A nanobody against archaeal ribosomal protein eS17

The target is the archaeal small ribosomal subunit protein eS17: MGNIRQTYIKRVAIDLIRHYPNDFNGDFANNKRKVLELTDLGVPVEGGEYHATYKKLANRIAGYTVRYVKRKRGT

The starting binder is a nanobody, numbered sequentially along its chain: QVQLVESGGGLVQPGGRLRLSCAASGFPFIFWEMQWYRQSPGTERELVAAISGIIGRTDYGDSVKGRFTISRDNAKTTVYLEMNSLKPEDTATYYCSAKVSGRHYWGRGTQVTVSS

Modelled complex:
Amino acid sequence: MGNIRQTYIKRVAIDLIRHYPNDFNGDFANNKRKVLELTDLGVPVEGGEYHATYKKLANRIAGYTVRYVKRKRGT
Amino acid sequence: QVQLVESGGGLVQPGGRLRLSCAASGFPFIFWEMQWYRQSPGTERELVAAISGIIGRTDYGDSVKGRFTISRDNAKTTVYLEMNSLKPEDTATYYCSAKVSGRHYWGRGTQVTVSS
């Protein structure tokens, strides 16, 4: 994965919320599932769950979506 | 609805060049992996090249490495396949594919024929 910059993480997170405003909330577990479901970072596995191809990157994006939602929506 | 429209195919001599385009719509292009596949009669579809959305990583089939280049333009929601040093064995129908969460969506294909 190399040196993924924080500004890129923020941009991806904001773009996700722009495309899917109702799918992200203040819950990290929900948001990580949505990052994996809605992007090419996730691969489906048994039971309707997703495996992260790039776990640290997925976590960072999901974490920022939580912070963004709480800041913009007060939730 | 996902739509993928390939163009740029045609007849070209061995050693020639072609550039394929795939115009995409109906999905969030920047988050999805884009791929080119090809198929000759009597064979299975084979992966030619792939480019990820988030990471930007490219991958190539062994028979095309060094000759083909995949790229994407997120502003135009278009993926390209630059094909150089074409050989008769590259003759096939080339398909654009979009992939997310293990699902593939397919274009209808464009014919590339390499023949003297």

All structures and binding effects here are computed estimates that still need experimental confirmation.

Trial 1. The edit is I54Y, in the binder's CDR2. Ile54 packs against the target's Val12 and Leu41, and its backbone hydrogen-bonds to target Tyr8. When you put tyrosine here, predicted affinity falls sharply. The ring reaches Ile4, Tyr8, Val12 and Leu57 of the target, but the hydrogen bond and the Leu41 contact are gone. Binder Phe31 also shifts toward target Val12 and away from His19 and Tyr20, and binder Ile55 lets go of Leu41. The larger side chain probably cannot fit without displacing its neighbours.

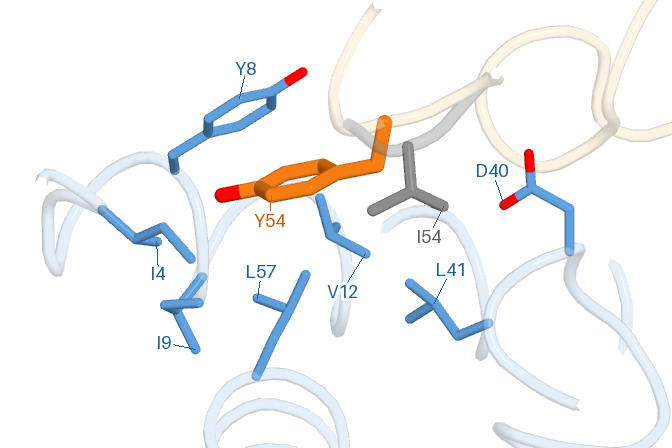
I54Y, with the old side chain in gray, the new one in orange and target residues, including Tyr8, Val12 and Leu41, in blue. These views use one predicted model apiece and draw its polar contacts as dashes; the discussion ignores those that don't recur across predictions.

Trial 2. F31K+G53I alters both CDR1 and CDR2. Binder Phe31 lies against the target's Asp15, Leu16, His19, Tyr20 and Thr39 and makes a backbone-to-backbone hydrogen bond with Asp40, to which the backbone of binder Gly53 also bonds. This pair tends to worsen modelled binding greatly. No reliable bound arrangement emerges, so there are no new contacts to read. Losing the ring or crowding the glycine site could each be responsible.

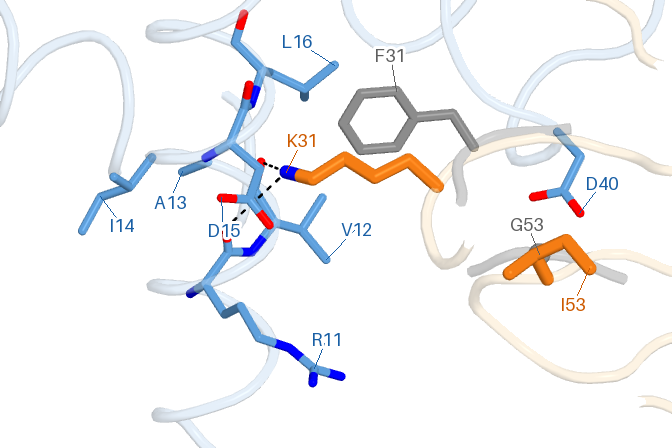
F31K+G53I, shown with target residues including Val12, Asp15, Leu16 and Asp40.

Trial 3. V100A shortens a CDR3 side chain that rests on target Thr39. The prediction for this edit is a setback. Alanine only grazes Thr39 and Asp40. Next door, binder Ser101 gains hydrogen bonds to the target backbone at Leu36 and Thr39 and a contact with Tyr50. These apparently do not make up for the smaller side chain or the accompanying rearrangement.

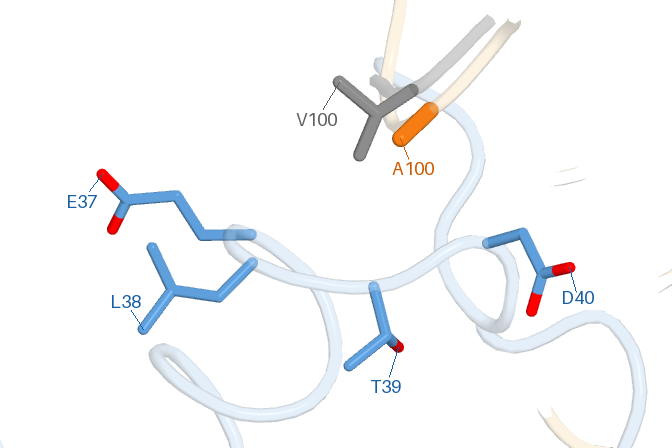
V100A beside target residues Glu37, Leu38, Thr39 and Asp40.

Trial 4. G53K puts a long, positive side chain on the CDR2 glycine whose backbone bonds to target Asp40. This variant's computed binding is far weaker than the baseline's, and the complex cannot be placed with confidence. Lysine beside an aspartate looks attractive on paper, but the close backbone approach may depend on glycine's small size and conformational freedom.

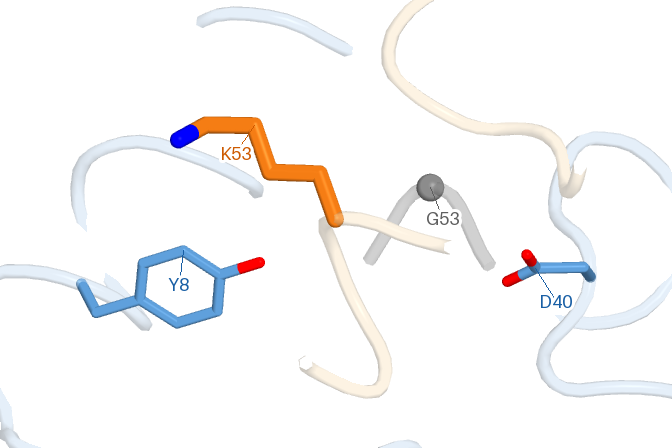
G53K with the target's Tyr8 and Asp40.

Trial 5. I54R replaces the binder isoleucine that sits on target Val12 and Leu41 and bonds through its backbone to Tyr8. With arginine in place, predicted affinity drops steeply, and no trustworthy docking remains. Taken with the tyrosine result, this suggests that the greasy patch prefers a compact aliphatic residue to a larger one with a polar or charged tip.

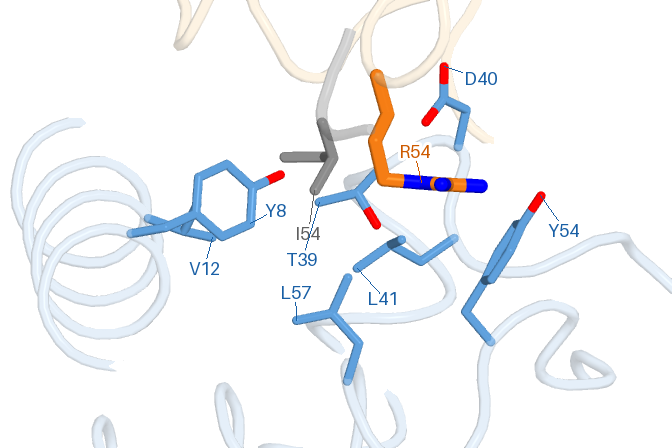
I54R among target residues including Tyr8, Val12, Leu41 and Leu57.

Trial 6. Consider F31K+S52K. Binder Phe31 spans the target surface from Asp15 to Tyr20 and across to Thr39, while Ser52 in CDR2 just brushes Asp40. The combination is expected to weaken binding severely, and the model settles on no dependable complex. It shares F31K with trial 2, which casts suspicion on that edit without yet isolating it.

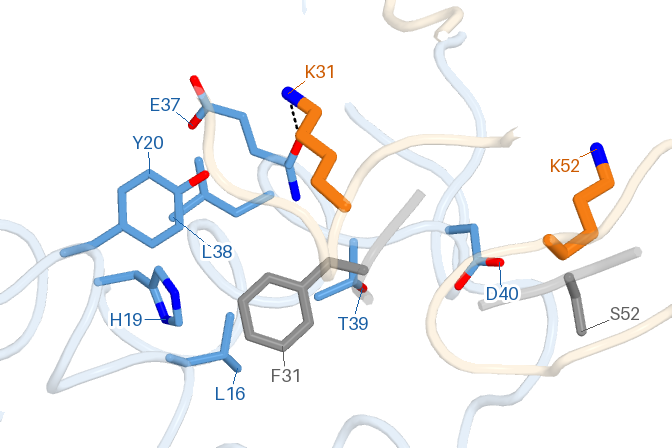
F31K+S52K near the target's Leu16, His19, Tyr20, Thr39 and Asp40.

Trial 7. F31N exchanges the CDR1 ring that covers target Asp15, Leu16, His19, Tyr20 and Thr39 for a small amide. The computed result is a large setback. Asn31 keeps Leu16, Thr39 and the backbone bond to Asp40, but loses the other contacts. Elsewhere in the loop, Phe27 bonds through its backbone to target His19, Ile30 meets Val12, and Trp32 bonds to the backbone of Leu38. Since the Asp40 bond survives, the loss most likely reflects the ring's broad nonpolar packing.

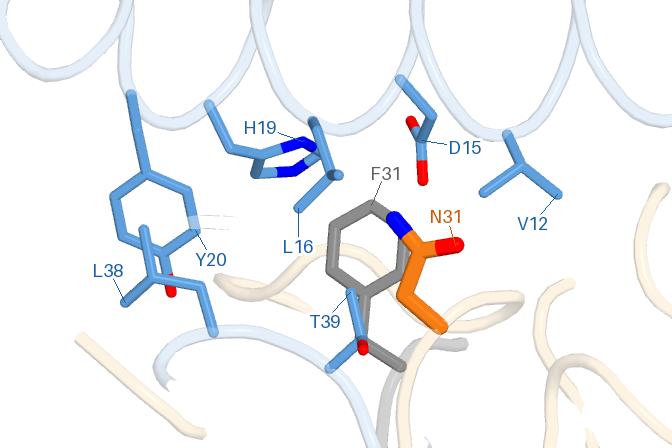
F31N with target residues including Asp15, Leu16, His19, Tyr20 and Thr39.

Trial 8. F31R+W32Y changes adjacent CDR1 residues: Phe31, seated against target Leu16 and its neighbours, and Trp32, in marginal contact with Leu38 and Asp40. Binding of this variant is predicted to be much weaker than the baseline's, with no convincing bound geometry. Removing the phenylalanine is a plausible cause, but the effect of Tyr32 cannot be separated from it.

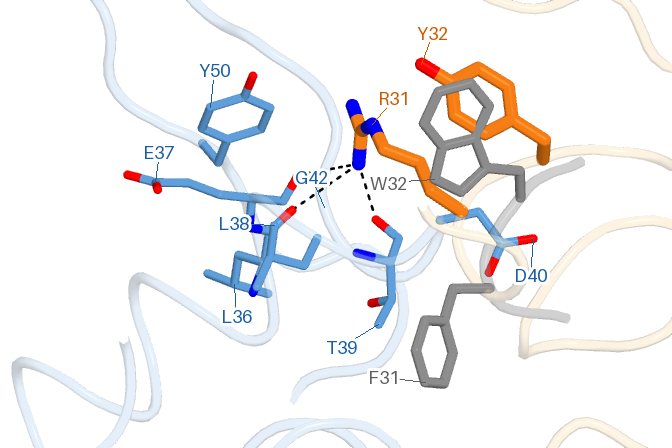
F31R+W32Y alongside target residues including Leu38, Thr39, Asp40 and Tyr50.

Trial 9. F31K now comes alone, replacing the ring that packs between target Thr39 and the helical Asp15, Leu16 and His19. When lysine goes in, modelled affinity falls a long way, and the binder again has no well-defined placement. A flexible, charged chain is probably a poor substitute for a flat hydrophobic face. This edit could account for trials 2 and 6 by itself, so those say little about G53I or S52K.

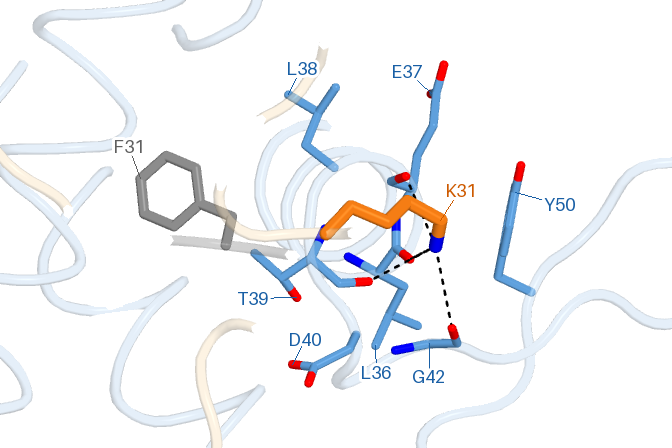
F31K, drawn with target residues including Leu38, Thr39, Asp40 and Tyr50.

Trial 10. Consider E33L, at a CDR1 glutamate that makes only glancing contact with target Asp40. It tends to leave predicted binding about where it was, and the baseline is kept. Leucine touches Asp40 just as lightly, while in CDR3 Val100 picks up target Leu38, and Ser101 packs against Glu37 and bonds to the backbone of Leu36. Removing an acid near Asp40 brings no evident benefit, perhaps because the glutamate's charge is not held close to it.

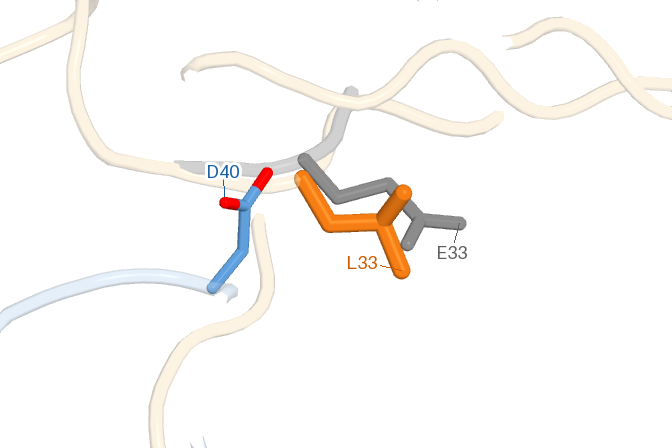
E33L next to the target's Asp40.

Trial 11. W32H puts a smaller, more polar ring in place of the CDR1 tryptophan that skims target Leu38 and Asp40. The predicted outcome is an improvement, and W32H enters the baseline. His32 lightly touches Leu38, Thr39 and Asp40, and binder Val100 no longer packs against Thr39. The contacts do not explain the gain, though shedding bulk may let the neighbouring loops settle more comfortably.

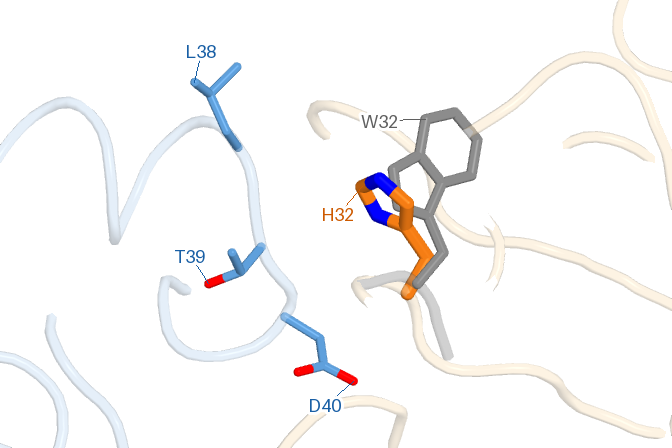
W32H with target residues Leu38, Thr39 and Asp40.

Trial 12. F31Y adds a hydroxyl to the binder ring that contacts target Asp15, Leu16, His19, Tyr20 and Thr39. The variant is computed to bind far more weakly than the new baseline, and its position on the target becomes uncertain. Aromaticity alone is evidently not enough. The site may have neither room nor a hydrogen-bonding partner for an oxygen at the ring's tip.

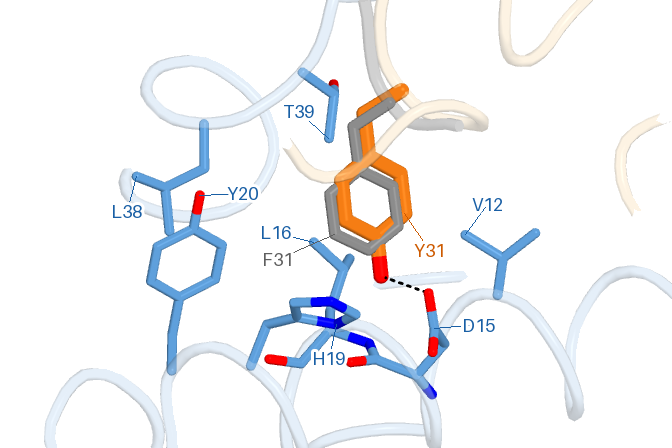
F31Y and target residues including Val12, Leu16, His19 and Tyr20.

Trial 13. F31L+I55F moves an aromatic ring from CDR1 to CDR2. Phe31 holds its usual place against target Leu16, His19 and Tyr20, and Ile55 in this baseline touches target Leu41 and Tyr54. With both edits in, expected affinity falls heavily, and no credible complex is obtained. Leucine may cover too little surface, or Phe55 may be too bulky; the pair does not tell us which.

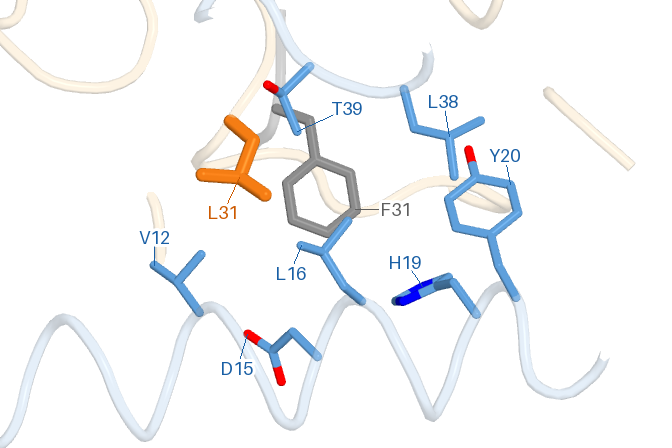
F31L with target residues including Asp15, Leu16, His19 and Tyr20.

Trial 14. Consider G53E, at the binder glycine whose backbone bonds to target Asp40. It tends to weaken modelled binding. The backbone of Glu53 bonds to target Tyr8 instead. Binder Ser52 gains a bond to Asp40, but Ile54 loses the backbone bond it makes to Asp40 in this baseline. Charge repulsion may contribute, yet lysine fared even worse, so the likelier common problem is that a side chain here disturbs the loop's fit around Asp40.

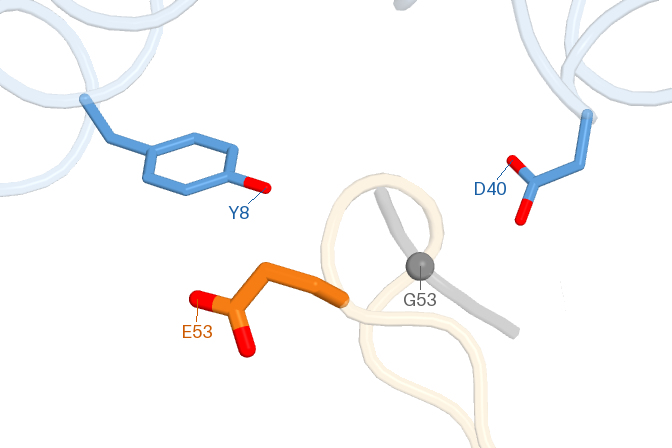
G53E with Tyr8 and Asp40 of the target.

Trial 15. G102R adds a long, positive side chain to a CDR3 glycine that scarcely reaches target Pro44. The computed verdict is an improvement, and G102R joins W32H in the baseline. Arg102 packs against the target's Pro44, Gly48 and Tyr50 and hydrogen-bonds to the backbone of Gly48 and Glu49. Arginine probably suits this strand region because its stem can lie along the surface while its guanidinium group donates to exposed carbonyls.

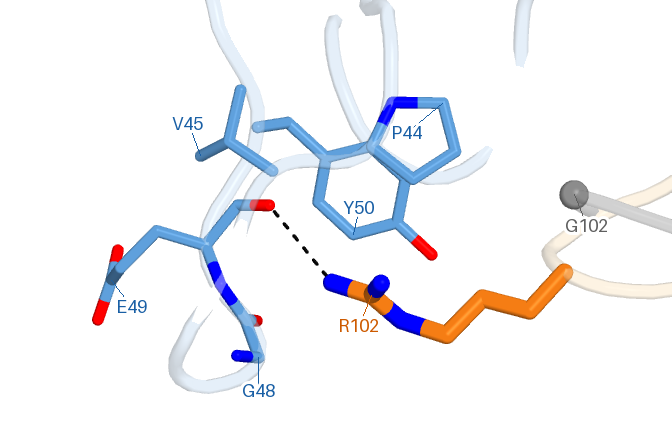
G102R with target residues Pro44, Val45, Gly48, Glu49 and Tyr50.

Trial 16. P28V+S101G changes a CDR1 proline that packs against target His19 and Tyr20 and a CDR3 serine that by now only brushes Tyr50. This variant's predicted binding is stronger than the baseline's, and both edits are carried forward. Val28 keeps the proline's contacts, and Gly101 lightly touches Pro44 and Tyr50. Both edits loosen the backbone, which might help the loops seat, but the contacts offer no clear explanation and neither edit can take the credit alone.

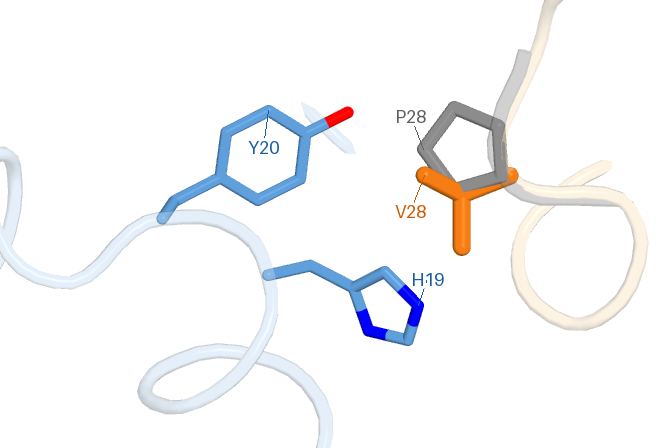
P28V beside the target's His19 and Tyr20.

Trial 17. E33D shortens the binder glutamate, which in this baseline packs against target Asp40 and bonds to it through its backbone. When you put aspartate here, predicted affinity falls sharply. Both interactions persist, but the shorter side chain brings its negative charge close to that of Asp40. Repulsion is the likely cost. Glutamate can presumably hold its carboxylate farther away, and the leucine tolerated earlier has no charge at all.

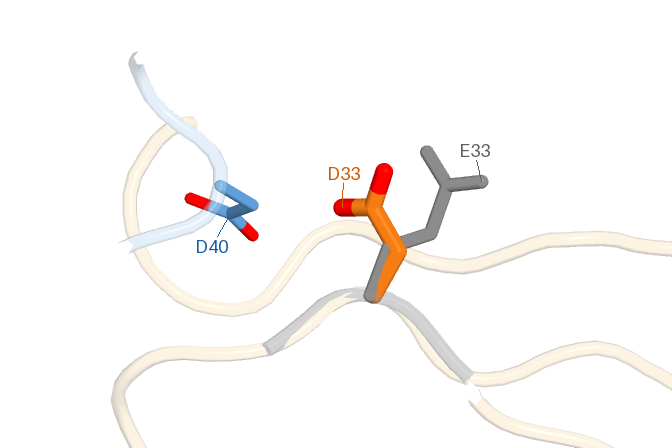
E33D next to target Asp40.

Trial 18. Consider F31Q, which substitutes a flexible amide for the binder ring lying on target Asp15, Leu16, His19, Tyr20 and Thr39. It is expected to worsen binding greatly, and no secure binding mode is found. Like asparagine, glutamine probably lacks the flat nonpolar surface this site prefers.

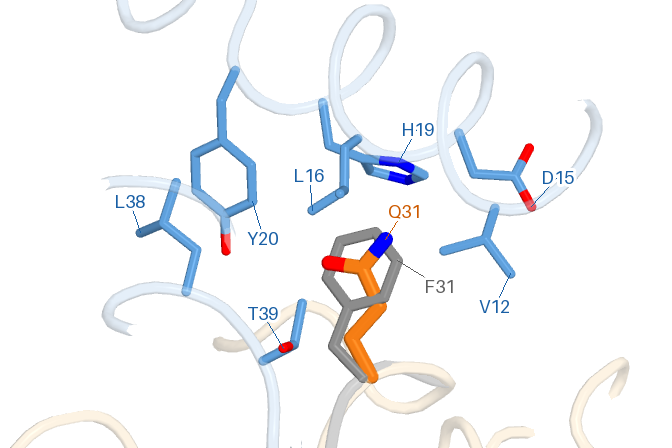
F31Q among target residues including Asp15, Leu16, His19, Tyr20 and Thr39.

The best design is the baseline from trial 16, carrying P28V+W32H+S101G+G102R. It is predicted to bind far better than the starting nanobody, with a confidently modelled interface. Its sequence is: QVQLVESGGGLVQPGGRLRLSCAASGFVFIFHEMQWYRQSPGTERELVAAISGIIGRTDYGDSVKGRFTISRDNAKTTVYLEMNSLKPEDTATYYCSAKVGRRHYWGRGTQVTVSS

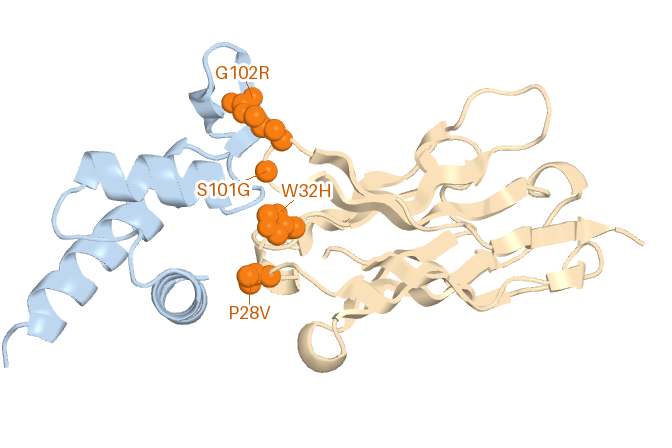
The whole final complex, with the target in pale blue, the binder in pale orange and the side chains that differ from the start as orange spheres.

The predictions favor a binder anchored by Phe31, covering the target's Asp15, Leu16, His19, Tyr20 and Thr39, with binder Val28 and Ile30 packing alongside. Every design lacking that phenylalanine fares much worse, even with tyrosine. In CDR2 they favor glycine at 53 and a compact hydrophobic residue at 54, where isoleucine meets target Val12, Thr39 and Leu41, while Ile55 rests on target Tyr54. Target Asp40 is the polar hub, held by the backbones of binder residues 31, 33, 53 and 54.

Around this core, the predictions favor histidine over tryptophan at binder position 32, valine over alanine at 100, and Val28 with Gly101 as a pair. They also favor arginine at 102, which packs against target Pro44 and Tyr50 and, in the final model, bonds to the backbone of Val45, Gly48 and Glu49. The changes to avoid, on these predictions, are replacing Phe31, adding a long charged side chain at 53, putting a bulky or charged residue at 54, and placing an aspartate at 33, close to the target's Asp40.